# Tuning a nanobody against the flagellar protein FliT

The target is the flagellar protein FliT from Cyanophyceae, and the binder is a nanobody of 124 residues.

Target sequence: MAKLTDETLTLIFQLLRQLAEGIEDASATEWLLFERYGETERTITELDELQSARERQRISYSRLNSILLTVLEAQPVASNAMLDLLAQAIEQASANLAGSNASIREIKEVWNLSS

Starting nanobody: QVQLQESGGGLVQAGGSLKLSCTASGLNLGTYILGWFRQIARKKREFVASIIWAVGYTNYLDSVKGRFIISRDDAKNTLYLQMNSLKPEDTAVYYCAAAEVSGGPYFERNYDYWGQGTQVTVSS

A model of the two together, with the target as the first chain:
Amino acid sequence: MAKLTDETLTLIFQLLRQLAEGIEDASATEWLLFERYGETERTITELDELQSARERQRISYSRLNSILLTVLEAQPVASNAMLDLLAQAIEQASANLAGSNASIREIKEVWNLSS
Amino acid sequence: QVQLQESGGGLVQAGGSLKLSCTASGLNLGTYILGWFRQIARKKREFVASIIWAVGYTNYLDSVKGRFIISRDDAKNTLYLQMNSLKPEDTAVYYCAAAEVSGGPYFERNYDYWGQGTQVTVSS
């Protein structure tokens, strides 16, 4: 049986949930910044960064989910190569989530936004 | 109560080796990243290495890559740092730290738990 540990499975779903929340947060922050200040010379860099933060998290979510499903389908067990790809996807998701959340938080603070 | 406790620091000659240990208690490590940071005198702490506990994925500061090896023993809840080919510039207080996976491997501010630090001194 190609069994992931309960620990690893819990970690992956925690990351997927947090990525989903981060995508929503980036989208809501982008809308609020645009609604209040529009697209101007002062806001264009922030609007671009929010779009980038959303996209990085979306890509991480899709990749992590796709690799997870492939690992779960592998029989009798997932190969070491596939498990290495999963570990890499977990690290990339972790790094992208942290970086995106930091960018969103900074923009909210600079522009005094609340959602 | 969460505790991280380092050991294994000391004085070593340049080119030598040390192995640091960090024992974690009161924390379920499965959704954590454990890492080593160091503080060189009068400077900000800098990232040295990290490991995603559940899957064993590691990251290293470029200047220690190939010389330092981070590892863990899940049965003992213990993190290790094998430091080889030590240089005087590696002299620092080394800290064990833990972050939730959402905090990523590199951001010091996202590490919620810290050990007391252990001094490593590399003489020429």

Residues are numbered sequentially along each chain, without antibody-specific numbering. Nothing here is measured: every structure is computed, and every effect on binding is a judgement drawn from a predicted interface.

The starting design rests its three binding loops on a helical surface of FliT. In CDR1, Thr31 lies against the target's Leu11 and Gln14. In CDR2, Ile52, Val55 and Tyr57 cover the target's Ala87, Gln88, Ile90 and Glu91, while Asn59 hydrogen-bonds to Glu91. In CDR3, Val101, Pro105 and Phe107 reach from FliT's Leu11 and Leu15 to its Ala95, Ala98 and Gly99.

Each round mutates the template, meaning the best nanobody so far, and is judged against it.

## Round 1: Y57R and F107R

Both mutations replace an aromatic ring with arginine. Tyr57 lies against FliT's Ala87, Gln88 and Glu91, and Phe107 covers its Ala98 and Gly99.

Versus the template, this variant is probably a much weaker binder. It has no reliable modelled pose, so its contacts cannot be read. Alanine and glycine leave a flat surface that may suit a ring better than a flexible, charged chain.

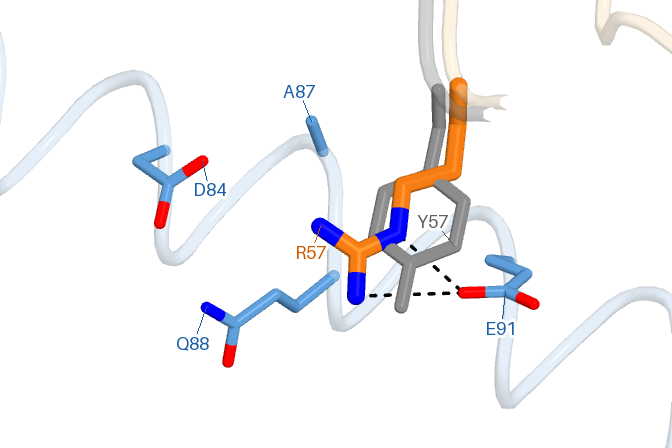
Y57R near FliT's Asp84, Ala87, Gln88 and Glu91, with the old side chain gray, the new one orange and target residues blue. In every panel, a dashed line is a polar contact in that particular model; the text follows the consensus of the predictions, so the two can differ.

## Round 2: G30S and F107P

Gly30 in CDR1 only grazes the target's Glu7 and Leu11, while Phe107 covers its Ala98 and Gly99.

If these mutations are made, binding is likely to be far poorer. No dependable pose emerges. Proline removes the aromatic face and constrains the backbone, although serine could also disturb a turn that needs glycine.

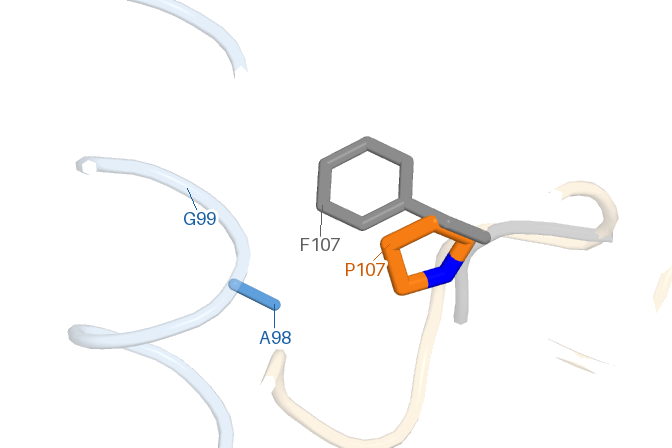
F107P laid onto the template's pose, beside FliT's Ala98 and Gly99.

## Round 3: Y57I and Y106S

Two tyrosines change. Tyr57 contacts FliT's Ala87, Gln88 and Glu91, whereas Tyr106 in CDR3 just brushes Glu91.

The predicted verdict is a severely impaired binder, with no convincing placement. Isoleucine may cover less of the helix than tyrosine does, and Tyr106 might support its own loop despite having little target contact.

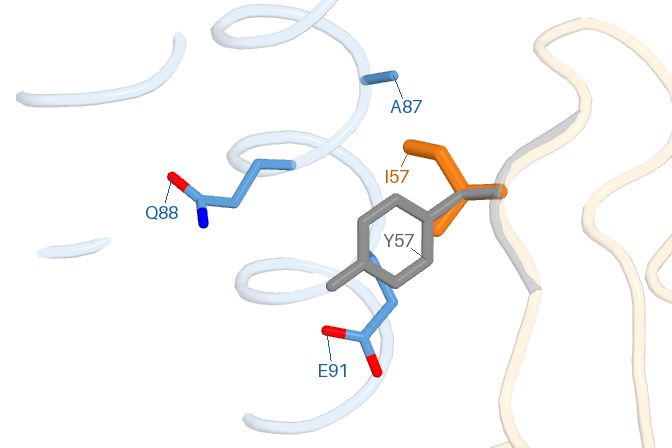
Y57I laid onto the template's pose, beside FliT's Ala87, Gln88 and Glu91.

## Round 4: N28G and S102T

Asn28 in CDR1 skims the target's Glu7. Ser102 in CDR3 makes only glancing contact with its Gln18, Ser94, Leu97 and Ala98.

Against the template, this variant is probably the stronger binder, and both mutations are carried forward. Thr102 now packs against FliT's Gln14, Gln18 and Leu97, while Gly28 has no lasting target contact. Elsewhere, Thr31 gains the target's Thr10, and Phe107 gains its Ala102.

Threonine adds a methyl group while keeping a hydroxyl, which plausibly suits a site bordered by both leucine and glutamines. Gly28 may also help CDR1 settle, so the credit cannot be divided.

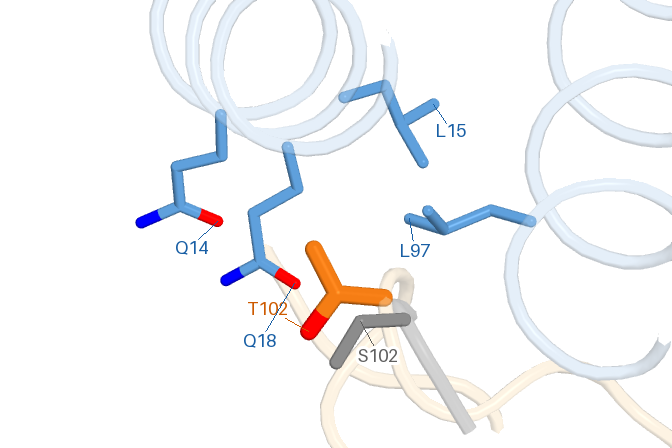
S102T among FliT's Gln14, Leu15, Gln18 and Leu97.

## Round 5: I52L and V101W

Ile52 rests on FliT's Ile90 and Glu91. Val101 sits against its Leu11 and Leu15 and makes a backbone hydrogen bond to its Ser94.

With these mutations, binding is expected to be much poorer, and the pose becomes uncertain. Tryptophan may be too large for valine's space, and even leucine's shifted branch could alter the fit.

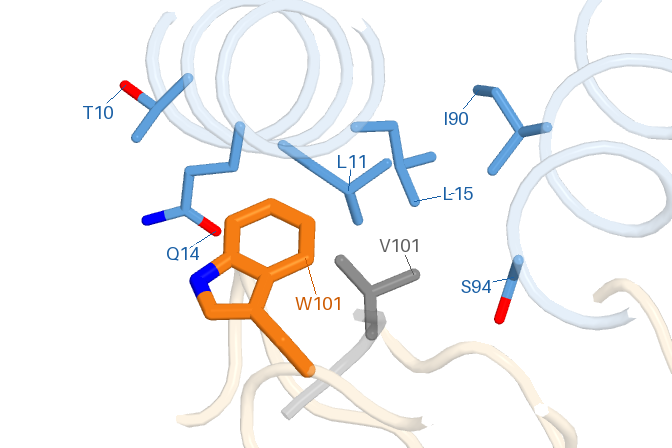
V101W laid onto the template's pose, among FliT's Leu11, Gln14, Leu15, Ile90 and Ser94.

## Round 6: P105I and R109N

The nanobody's Pro105 leans on the target's Ala95. Its Arg109 lies near the target's Arg105, putting positive charges close together.

The computed verdict is a badly impaired binder that lacks a trustworthy pose. Removing the charge should ease repulsion, but any benefit may be outweighed by losing the proline that stiffens CDR3.

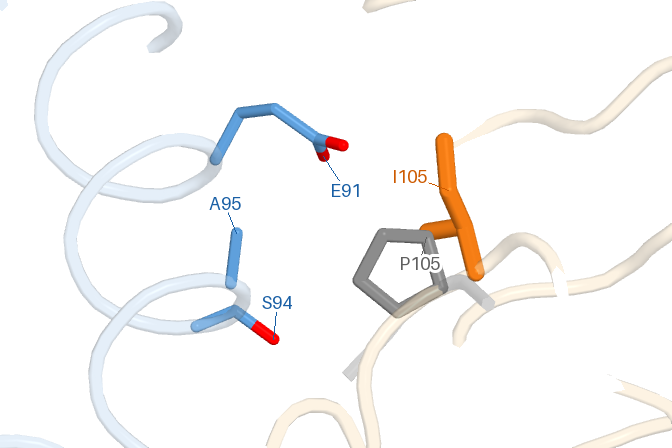
P105I beside FliT's Glu91, Ser94 and Ala95.

## Round 7: I52P and Y57W

Both positions are in CDR2. Ile52 meets FliT's Ile90 and Glu91, and Tyr57 meets its Ala87, Gln88 and Glu91.

Compared with the template, this variant is predicted to bind far more weakly. It finds no settled position. Proline could distort the strand entering CDR2, and tryptophan, though still aromatic, may be too broad.

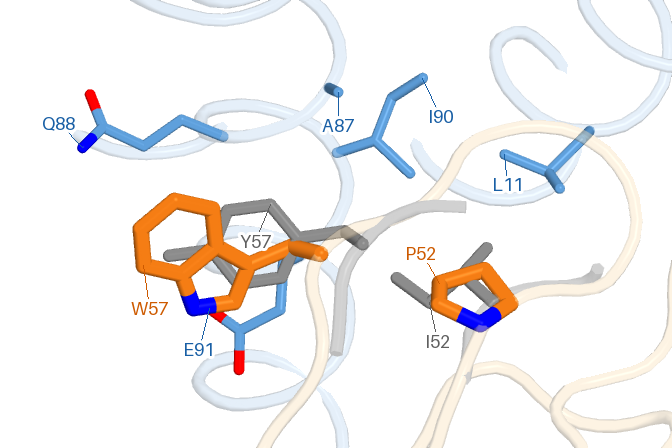
Y57W and I52P laid onto the template's pose, near FliT's Ala87, Gln88, Ile90 and Glu91.

## Round 8: A54D and V55F

In the current template, Ala54 lightly touches the target's Thr8 and Leu11, while Val55 nestles against its Ala87 and Ile90.

If both mutations are made, binding is likely to be much worse. No pose is well supported. Aspartate would bring negative charge near FliT's Glu7, and phenylalanine may crowd a spot that valine already fills.

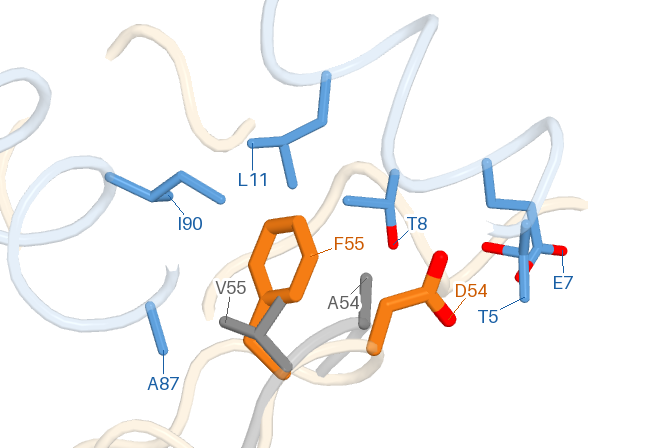
V55F and A54D laid onto the template's pose, near FliT's Glu7, Thr8, Leu11, Ala87 and Ile90.

## Round 9: T31N and N59Y

Thr31 contacts FliT's Thr10, Leu11 and Gln14. Asn59 lies against its Glu91 and hydrogen-bonds to it.

The prediction is a strongly impaired binder with no clear docking position. Asparagine at 31 lacks threonine's methyl group, and tyrosine at 59 is probably too long to reproduce the original hydrogen bond.

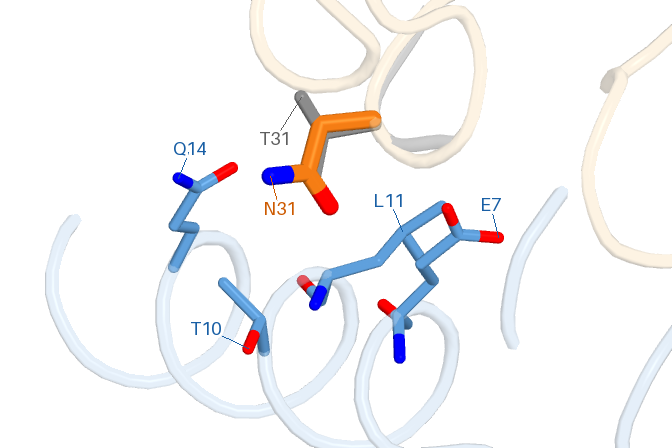
T31N laid onto the template's pose, beside FliT's Glu7, Thr10, Leu11 and Gln14.

## Round 10: T102I and Y106F

Each mutation removes a hydroxyl. Thr102 sits against the target's Gln14, Gln18 and Leu97, and Tyr106 grazes its Glu91.

Versus the template, this variant is probably far weaker, and its placement is unreliable. Isoleucine may be too large or too nonpolar beside the glutamines, but a role for the Tyr106 hydroxyl cannot be excluded.

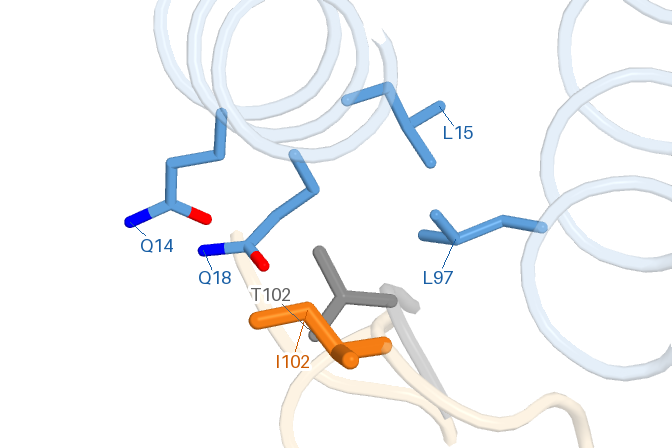
T102I among FliT's Gln14, Leu15, Gln18 and Leu97.

## Round 11: A54G and T102V

Ala54, which brushes FliT's Thr8 and Leu11, loses its methyl group. Thr102, against FliT's Gln14, Gln18 and Leu97, becomes a nonpolar residue of similar shape.

With this pair, binding is expected to be far poorer. No credible pose is found. Since valine is about threonine's size, the hydroxyl may matter, though glycine could instead be loosening CDR2.

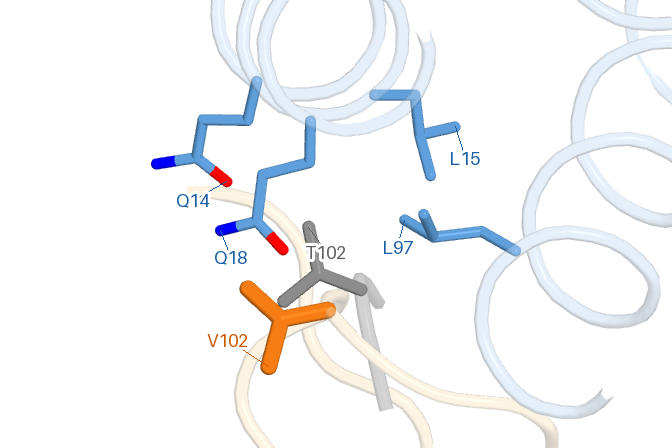
T102V laid onto the template's pose, among FliT's Gln14, Leu15, Gln18 and Leu97.

## Round 12: F107Y and R109E

Phe107 covers the target's Ala98, Gly99 and Ala102. The nanobody's Arg109 sits near the like-charged Arg105 of FliT.

The predicted verdict is a greatly improved binder, and both mutations join the template. Tyr107 covers the same residues as phenylalanine, while Glu109 makes no persistent target contact.

Reversing the charge probably relieves repulsion, even without a stable salt bridge. Tyrosine keeps the flat ring and adds a hydroxyl, but the contacts show no new role for that group. Either mutation, or both, could account for the gain.

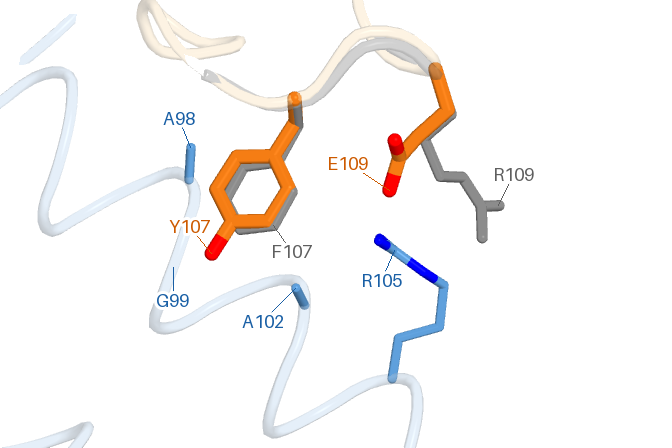
F107Y and R109E near FliT's Ala98, Gly99, Ala102 and Arg105.

## Round 13: Y57R and Y107V

Tyr57 lies along FliT's Ala87, Gln88 and Glu91, and Tyr107 spans its Ala98, Gly99 and Ala102.

Relative to the template, this variant is probably the weaker binder. Arg57 keeps tyrosine's partners and adds a salt bridge to the target's Glu91, but Val107 loses steady contact with FliT.

Valine seems too short to replace the ring, and the new salt bridge does not rescue the pair. Arginine can evidently fit at 57 in this template, which hints that Arg107 contributed to the loss in round 1.

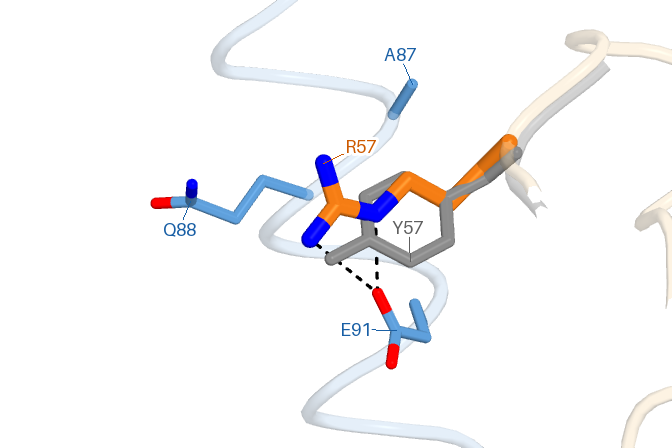
Y57R beside FliT's Ala87, Gln88 and Glu91.

## Round 14: G104S and P105G

In CDR3, Gly104 skims the target's Ser94 and Ala98, and Pro105 rests on its Ala95.

If these mutations are made, binding is likely to drop sharply. The pose is no longer well defined. Glycine permits unusual backbone angles and proline restricts them, so replacing both may undo the loop's turn.

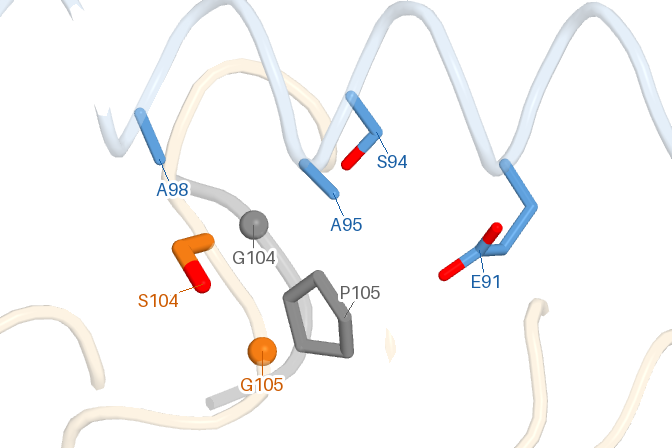
P105G and G104S laid onto the template's pose, near FliT's Glu91, Ser94, Ala95 and Ala98.

## Round 15: V101A and T102P

Val101 contacts FliT's Leu11 and Leu15, with a backbone hydrogen bond to its Ser94. Thr102 meets the target's Gln14, Gln18 and Leu97.

The computed verdict is a much impaired binder without a dependable pose. Alanine would leave the leucines less covered, while proline drops the hydroxyl and may bend the backbone next to that hydrogen bond.

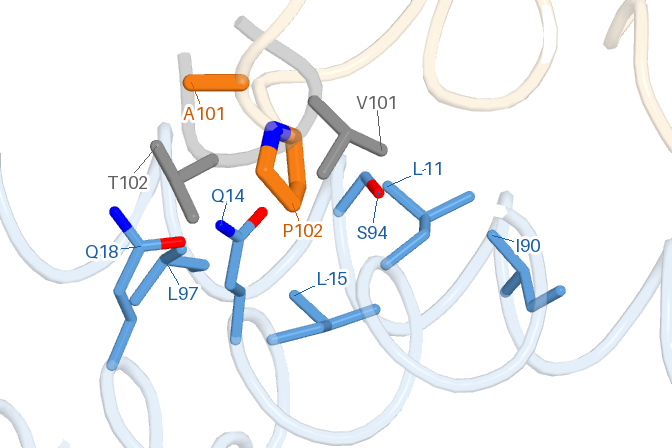
T102P and V101A among FliT's Leu11, Gln14, Leu15, Gln18, Ser94 and Leu97.

## Round 16: G104I and Y107F

Gly104 passes lightly over the target's Ser94 and Ala98. Tyr107, which covers its Ala98, Gly99 and Ala102, reverts to the starting residue.

Versus the template, this variant is predicted to be far weaker, with no secure placement. Phenylalanine packed well in earlier templates, so bulky isoleucine in glycine's place is the likelier cause. The lost hydroxyl may also count.

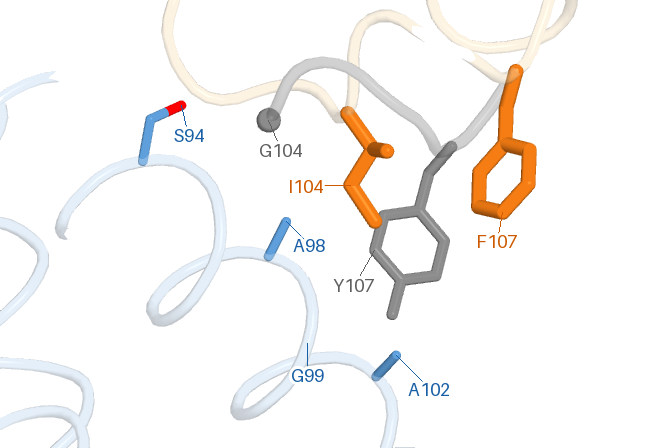
Y107F and G104I near FliT's Ser94, Ala98, Gly99 and Ala102.

## Round 17: I52R and T102I

Ile52 lies against FliT's Ile90 and Glu91, and Thr102 against its Gln14, Gln18 and Leu97.

With both mutations, binding is likely to be much poorer, and no reliable pose results. Arginine could in principle pair with the target's Glu91, but would put charge beside its nonpolar Ile90. Isoleucine at 102 is again suspect, as in round 10, although it is never tested alone.

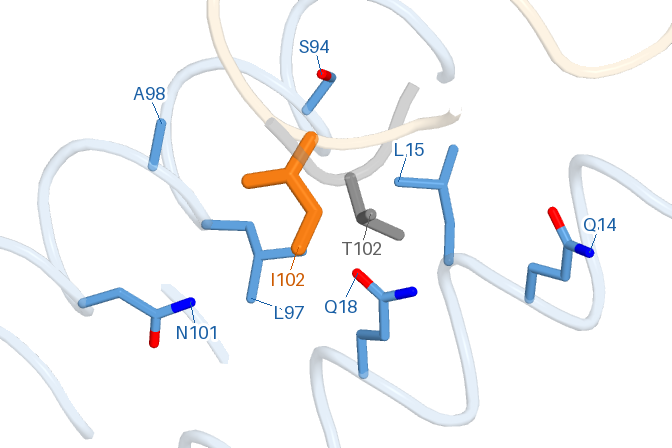
T102I among FliT's Gln14, Leu15, Gln18, Ser94 and Leu97.

## What FliT wants from a binder

The best design comes from round 12 and carries N28G, S102T, F107Y and R109E. It has a confidently modelled interface and is predicted to bind far better than the starting nanobody.

Final nanobody: QVQLQESGGGLVQAGGSLKLSCTASGLGLGTYILGWFRQIARKKREFVASIIWAVGYTNYLDSVKGRFIISRDDAKNTLYLQMNSLKPEDTAVYYCAAAEVTGGPYYEENYDYWGQGTQVTVSS

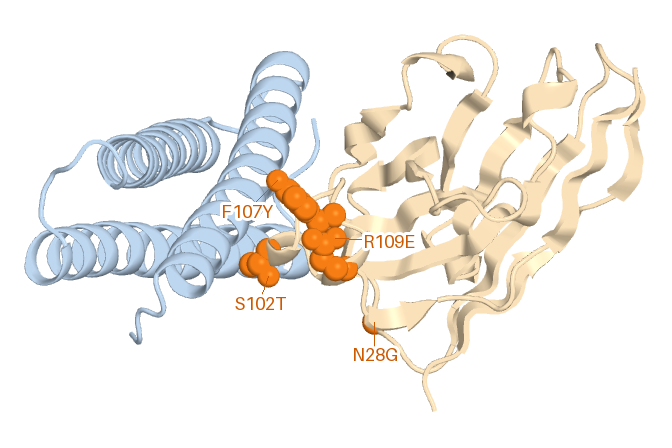
The final complex, with FliT pale blue, the nanobody pale orange and side chains that differ from the start as orange spheres.

Because the mutations come in pairs, preferences at single positions remain inferences. In CDR3, the predictions favor a compact hydrophobic Val101 against FliT's Leu11 and Leu15, with its backbone bonded to the target's Ser94. They favor a small, partly polar Thr102 beside the target's Gln14, Gln18 and Leu97, and an intact Gly104–Pro105 turn over its Ala95. Position 107 appears to need an aromatic ring across FliT's Ala98, Gly99 and Ala102, and the best design pairs tyrosine there with glutamate at 109.

In the other loops, the predictions favor keeping Thr31 against FliT's Thr10, Leu11 and Gln14, and the branched Ile52 and Val55 around its Ile90. Tyr57 supplies a ring along the helix, and Asn59 a short hydrogen-bond partner for the target's Glu91.

The predictions argue against extra bulk at snug positions, new prolines in the contact loops, loss of the hydroxyl at 102 or the ring at 107, and positive charge near FliT's Arg105.